# Reading a nanobody interface on adenylate kinase

The target is adenylate kinase from Devosia.

Target sequence: MADAVRVLITGNGGSGKTWLGERLSRRLAVPLVRLDDLYWEGAYGGKERDKRVVFDEVVERATEGSWVMEGVYGWLLPAALPRASEFIFLDLPVEECLDNVRRRGNQGGGSEASFAALLAWVAEYPTRSNANSRQAHQQLWDGFEGTKYVLGNRGEIDEFAGLR

Starting nanobody, numbered sequentially along the chain: QVQLQESGGGLVQAGGSLRLSCAASERLSPIFGMGWYRQAPGKEREFVATIYVFGFTFYADSVKGRFTISRDNAKNTVYLQMNSLKPEDTAVYYCAALPFRDVEEGPYWGQGTQVTVSS

Computed backbone of the complex, before any changes:
């Protein structure tokens, strides 16, 4: 193929980013890059890595061949966007995202307080104003000049994944 | 704590140009992004433009094509070139800086500089 396949996926916790990313990675036969794996040292929710180091690693990884990359970290997306061929925003209603997180339960091995903090963090997505907010994701998506999609529910995600 | 010093505001006639500057203090942290917001009297602060560490830029629709944001990494300074100014651009313009350390906390703000566009 003359051009690399470089698909970037973002959205709230519980929006289906990892599910879609894994499916596209298998279908397209390209590596999946999960930003959570780069953000945390060790297990999810553990020790945070230095943010500039993580940013620089994403920049370097984004130049390597073809990939599917997914994450909530709006401040990391600019490291990959210049190389992305497609940008997918999973813009599900926050209540659906919360339901998905609740259905999976406390899988991180942390306290009930840390799980409650995760749910609160997911709930704040549409109203917070930091780099990992709906507004931040929307702004990046709006500004992307390549092929882009917004998927607003599970049915659209399933259909999108089926067509690829 | 990042300290921001804005300059370049003033009075200009419609159709004119101004260039705003904002310098961030050195060595507090590497800067992820810098940008401009504005607030007209009686209105909420609104987004104008942002430039990220690799030069990726984003503009509010109301200023696209007229305003250009740029950055001098050596000076930790961001510029806003404002062309074809309209009375509706009248506002206090605030610089914002977002260090990598604080990307999930939110930006630091400058004191603001007044831009007034007369008919």

All the structures and binding effects described here come from computational prediction, and none has been measured.

## Polar contacts in CDR2 and CDR3

Carrying F54N, the binder is predicted to bind far better than the starting design, our first reference. In CDR2, F54 rests against the target's F55 and V59. Asparagine gives up V59, stays against F55 and adds a hydrogen bond to the backbone of target P78. That bond plausibly makes a small amide a better fit than a ring, even though binder Y52 loses target L140 and binder E104 loses its hydrogen bonds to target Y39 and W75. This variant becomes the reference.

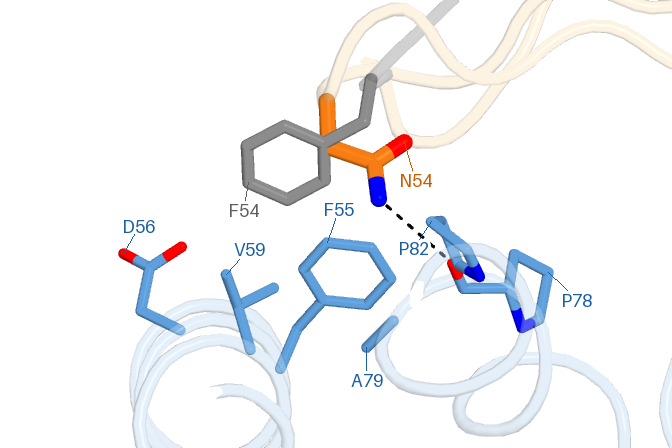
F54N near target F55, V59 and P78, with the old side chain in gray, the new one in orange and target residues in blue. In every panel, a dashed line is a polar contact in that particular model; the description keeps to bonds found in a majority of the models.

Swapped into the reference, F56L/E104D boosts predicted binding. L56 covers the same target residues as the phenylalanine: P78, L81 and P82. In CDR3, the shorter D104 keeps the hydrogen bonds to target N130 and N132 and gains a salt bridge with K51, while binder Y52 regains target L140. The charge pairing may help, but neither change is tested alone. Both carry forward.

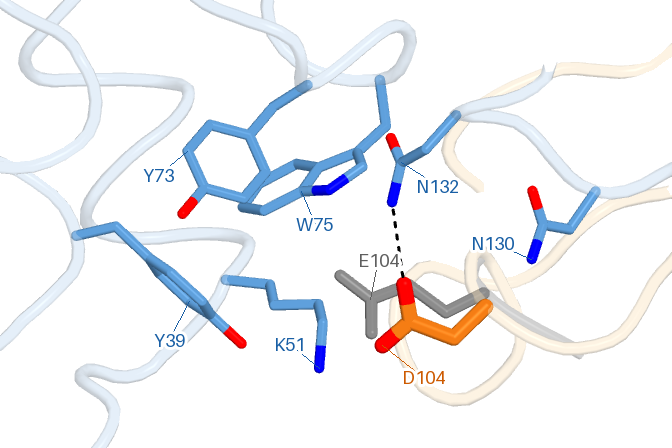
E104D with target K51, W75, N130 and N132.

## Around the target's F55

With F32N applied, binding is expected to fall sharply. This CDR1 phenylalanine nestles among target F55, W75 and P78. Asparagine trades all that for a hydrogen bond to the W75 backbone, and binder D104 loses its salt bridge too. The substitution that helps at position 54 probably removes too much nonpolar contact here, so F32 stays.

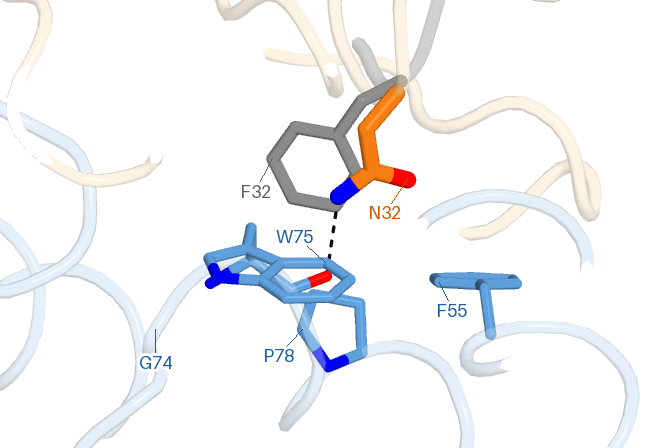
F32N among target F55, G74, W75 and P78.

Carrying V53Y/L98M, the binder is predicted to bind much like the reference. Y53 keeps valine's contact with target F55 and also lies against R52, forming a hydrogen bond to it. M98 settles against target N130 and A131, where leucine only grazes A131, and binder P30 gains contact with target R52. A busier interface need not be a better one, and neither change is kept.

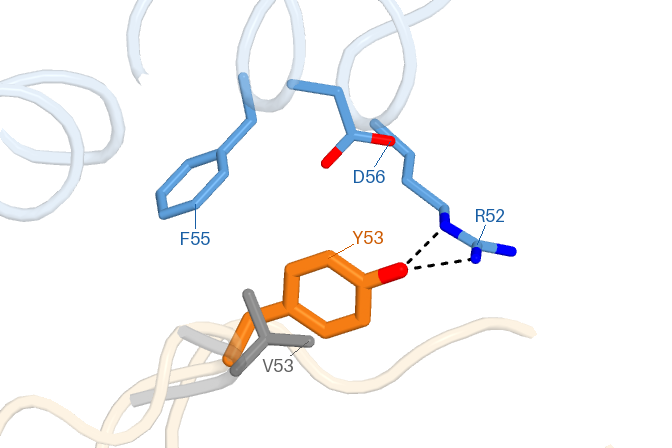
V53Y beside target R52, F55 and D56.

## CDR2 and the helices bearing P78 and L140

Introduced together, L56Y/F58I improves modelled binding. Y56 meets the same target P78, L81 and P82 as leucine. I58 keeps the ring's contacts with target L140 and G143 but exchanges L81 for Q139. Aromatic rings often sit well against prolines, which could favor tyrosine, although the gain may come from either change. This variant is the new reference.

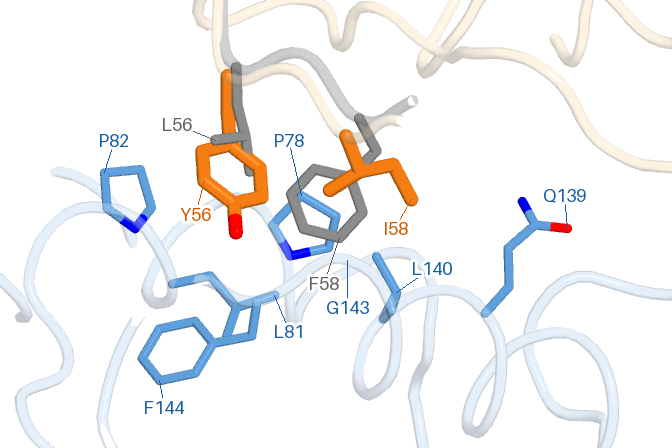
L56Y/F58I with target P78, L81, P82, Q139, L140 and G143.

With Y52L applied, predicted binding is greatly reduced. The binder's tyrosine spans target P78 and L140, whereas leucine reaches only P78. Other contacts slip as well: binder S29 loses its backbone hydrogen bond to target R52, binder F32 leaves target P78, and binder I58 leaves target G143. Binder P30 does gain contact with target R52, but the tyrosine seems to help seat the wider interface, and it stays.

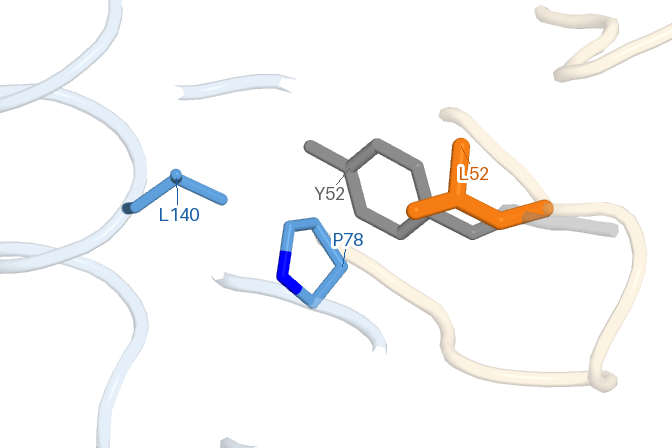
Y52L with target P78 and L140.

The I58A variant is expected to bind worse than the reference. Isoleucine lies across target Q139, L140 and G143, while alanine only brushes G143. A methyl group is probably too small to cover this stretch of helix, so I58 is retained.

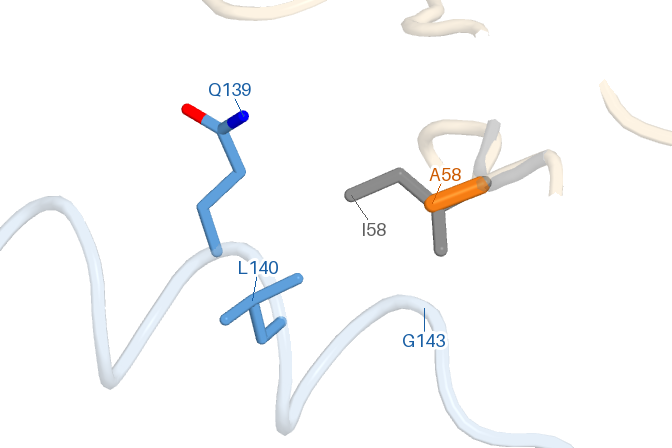
I58A facing target Q139, L140 and G143.

## Binder positions 107 and 50

Swapped into the reference, P107A leaves computed binding about the same. Neither proline nor alanine makes a lasting contact with the target from this CDR3 position, which fits the lack of effect. The change is not carried forward.

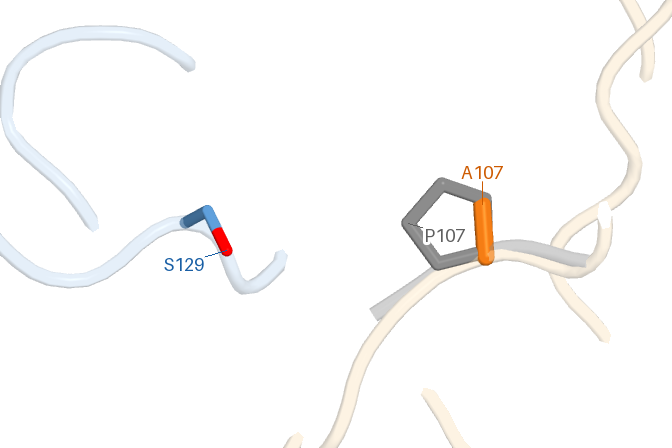
P107A with target S129.

With T50Q applied, binding is predicted to hold steady. Threonine only skims target Q139, and glutamine does no more despite its longer reach and its capacity for hydrogen bonds. The reference keeps T50.

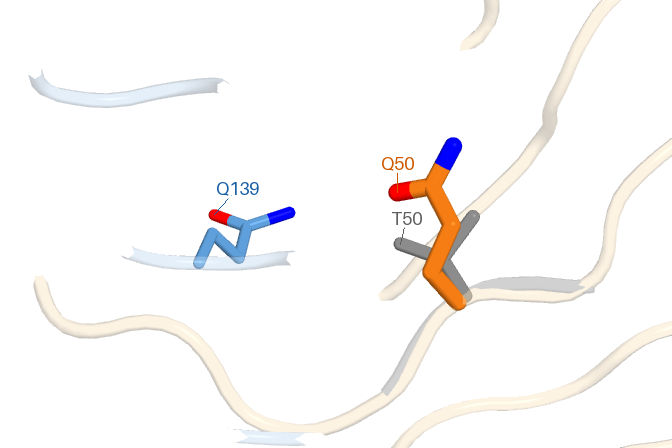
T50Q near target Q139.

## CDR3 beside the target's W75 and A131

Carrying G33A/V103P, the binder is predicted to bind far worse. Position 33 has no stable contact with the target before or after. P103 still meets target K51 and W75, but valine's backbone-to-backbone hydrogen bond with target A131 is gone. Proline has no amide hydrogen to donate, which offers a likely explanation, though replacing glycine could also strain CDR1. Both changes are dropped.

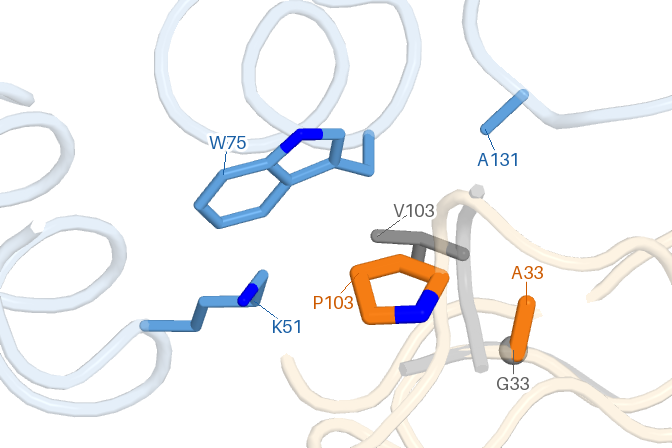
G33A/V103P with target K51, W75 and A131.

On its own, V103F impairs modelled binding. The ring touches target K51, W75 and A131, yet the backbone hydrogen bond again disappears. Binder F32 and F100 lose target P78 and W75 respectively, binder Y37 loses its hydrogen bond to target Q139, and binder K64 ends up near the like-charged target K148. The extra bulk appears to shift the whole binder, and V103 stays.

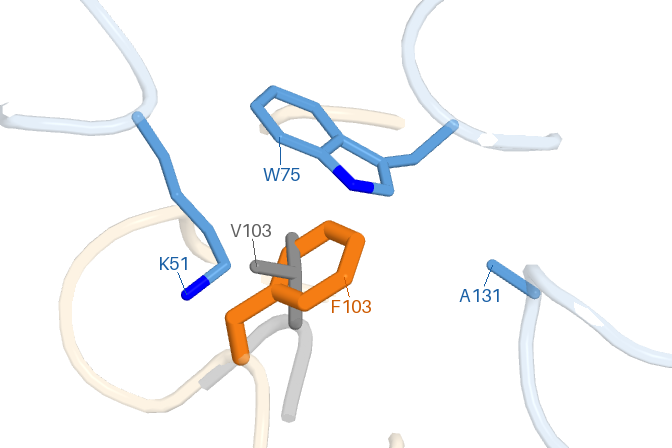
V103F near target K51, W75 and A131, with the old binder laid onto the new pose.

## Across the three binding loops

With N54D/Y56V applied, binding is expected to drop steeply. In the reference, N54 forms a hydrogen bond to the target's P78 backbone, and Y56 covers target P78, L81 and P82. The variant cannot be placed reliably on the target, so its contacts are unknown. A charged aspartate cannot donate a hydrogen bond as asparagine does, and valine offers less surface than tyrosine, so either could be responsible. Neither is kept.

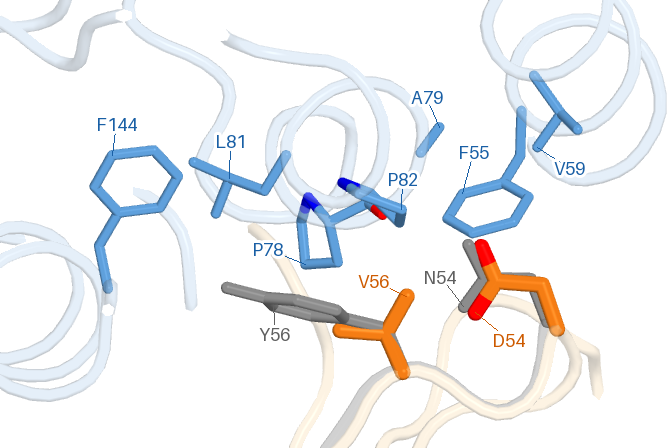
N54D/Y56V laid onto the earlier design's pose, near target F55, P78, L81 and P82.

Carrying E105I/P107A, the binder is computed to bind about as well as the reference. Residue 105 only grazes target N130, whether charged or nonpolar, and residue 107 still has no lasting contact. Binder V103 gains some packing against target A131 without evident benefit. The reference is unchanged.

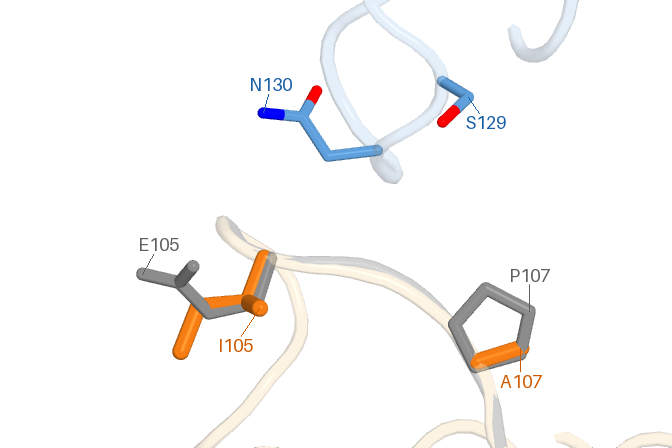
E105I/P107A beside target S129 and N130.

Swapped into the reference, P30E/Y56T weakens predicted binding. E30 loses proline's faint contact with target R52, and T56 keeps target P82 but no longer reaches P78 or L81. Binder D104 also sits close to another acid, target E48. Reduced coverage at position 56 is a plausible cause, though it cannot be separated from the effect of P30E. The pair is set aside.

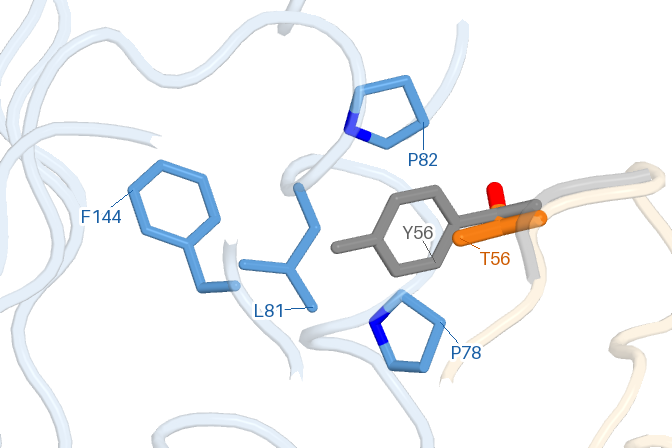
Y56T with target P78, L81 and P82.

With Y52G/G106I applied, computed binding is much poorer, and no dependable bound arrangement emerges. Glycine removes the side chain that bridges target P78 and L140, so the result is consistent with Y52L. G106 has no stable target contact in the reference, but a branched residue there might distort CDR3. Neither change goes forward.

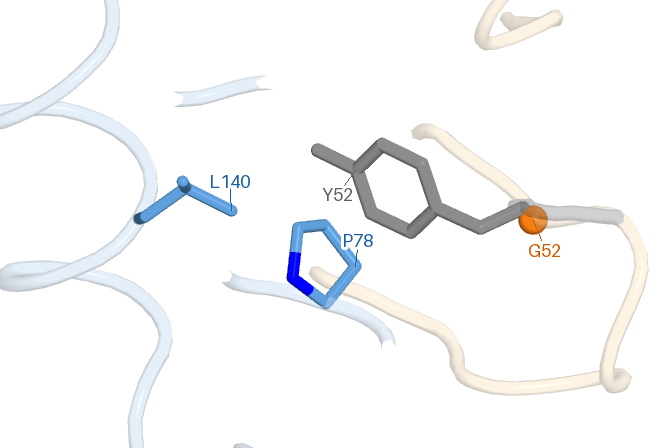
Y52G laid onto the earlier design's pose, with target P78 and L140.

## Nonpolar side chains at binder positions 58 and 100

The I58L variant is predicted to bind like the reference. Leucine reaches the same target Q139, L140 and G143 as isoleucine. Read alongside I58A, this suggests that nonpolar bulk matters more here than where the side chain branches. I58 remains in place.

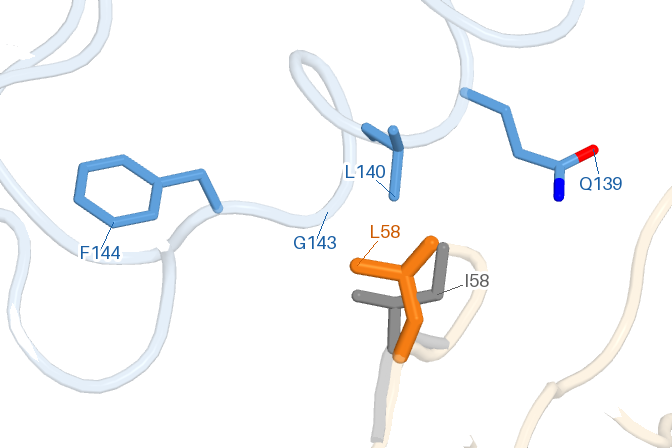
I58L with target Q139, L140, G143 and F144.

Introduced into the reference, F100I lowers expected binding. The CDR3 phenylalanine lies against target K51, R52, F55 and W75, and isoleucine keeps all but F55. A broad ring probably suits this mix of aromatic and long, positively charged side chains better than a compact aliphatic group does. F100 is retained.

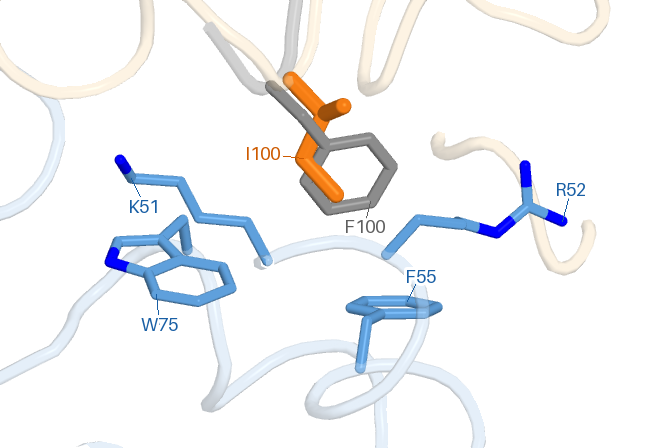
F100I among target K51, R52, F55 and W75.

## The whole interface

The best design overall is the reference established by L56Y/F58I. It differs from the start by F54N/F56Y/F58I/E104D and is predicted to bind far better, with a confidently modelled interface.

Final sequence: QVQLQESGGGLVQAGGSLRLSCAASERLSPIFGMGWYRQAPGKEREFVATIYVNGYTIYADSVKGRFTISRDNAKNTVYLQMNSLKPEDTAVYYCAALPFRDVDEGPYWGQGTQVTVSS

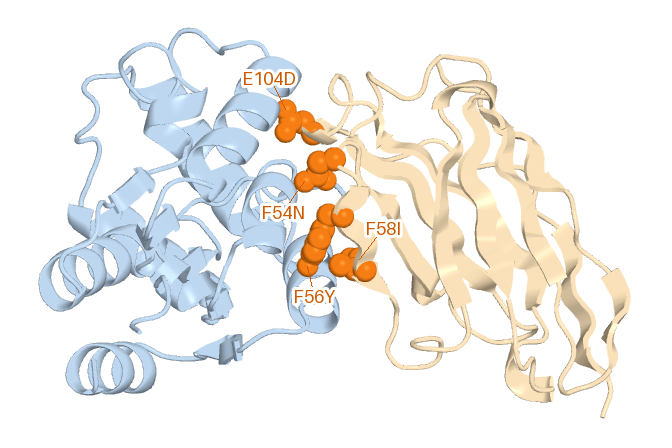
The final complex, with the target in pale blue, the binder in pale orange and the side chains that differ from the start as orange spheres.

Against this target, the predictions favor aromatic side chains at binder positions 32, 52 and 100. F32 and F100 share the target's F55 and W75, while Y52 links target P78 to L140. Position 58 does well with isoleucine or leucine against target Q139, L140 and G143. Position 56 seems to want a side chain large enough to cover target P78, L81 and P82, such as tyrosine, although it is never changed alone.

The favored polar contacts often involve backbone atoms. Asparagine at binder position 54 bonds to the target's P78 backbone, and valine at 103 allows a backbone pairing with target A131. Binder D104 holds target N130 and N132, though its salt bridge to K51 is not among the final design's contacts.

The predictions argue against giving up the rings at binder positions 32, 52 and 100, trimming 58 to alanine, or placing phenylalanine at 103. Paired changes also cast doubt on proline at 103, aspartate at 54 and small side chains at 56. The changes tried at 50, 53, 98, 105 and 107 appear tolerated but bring no predicted gain.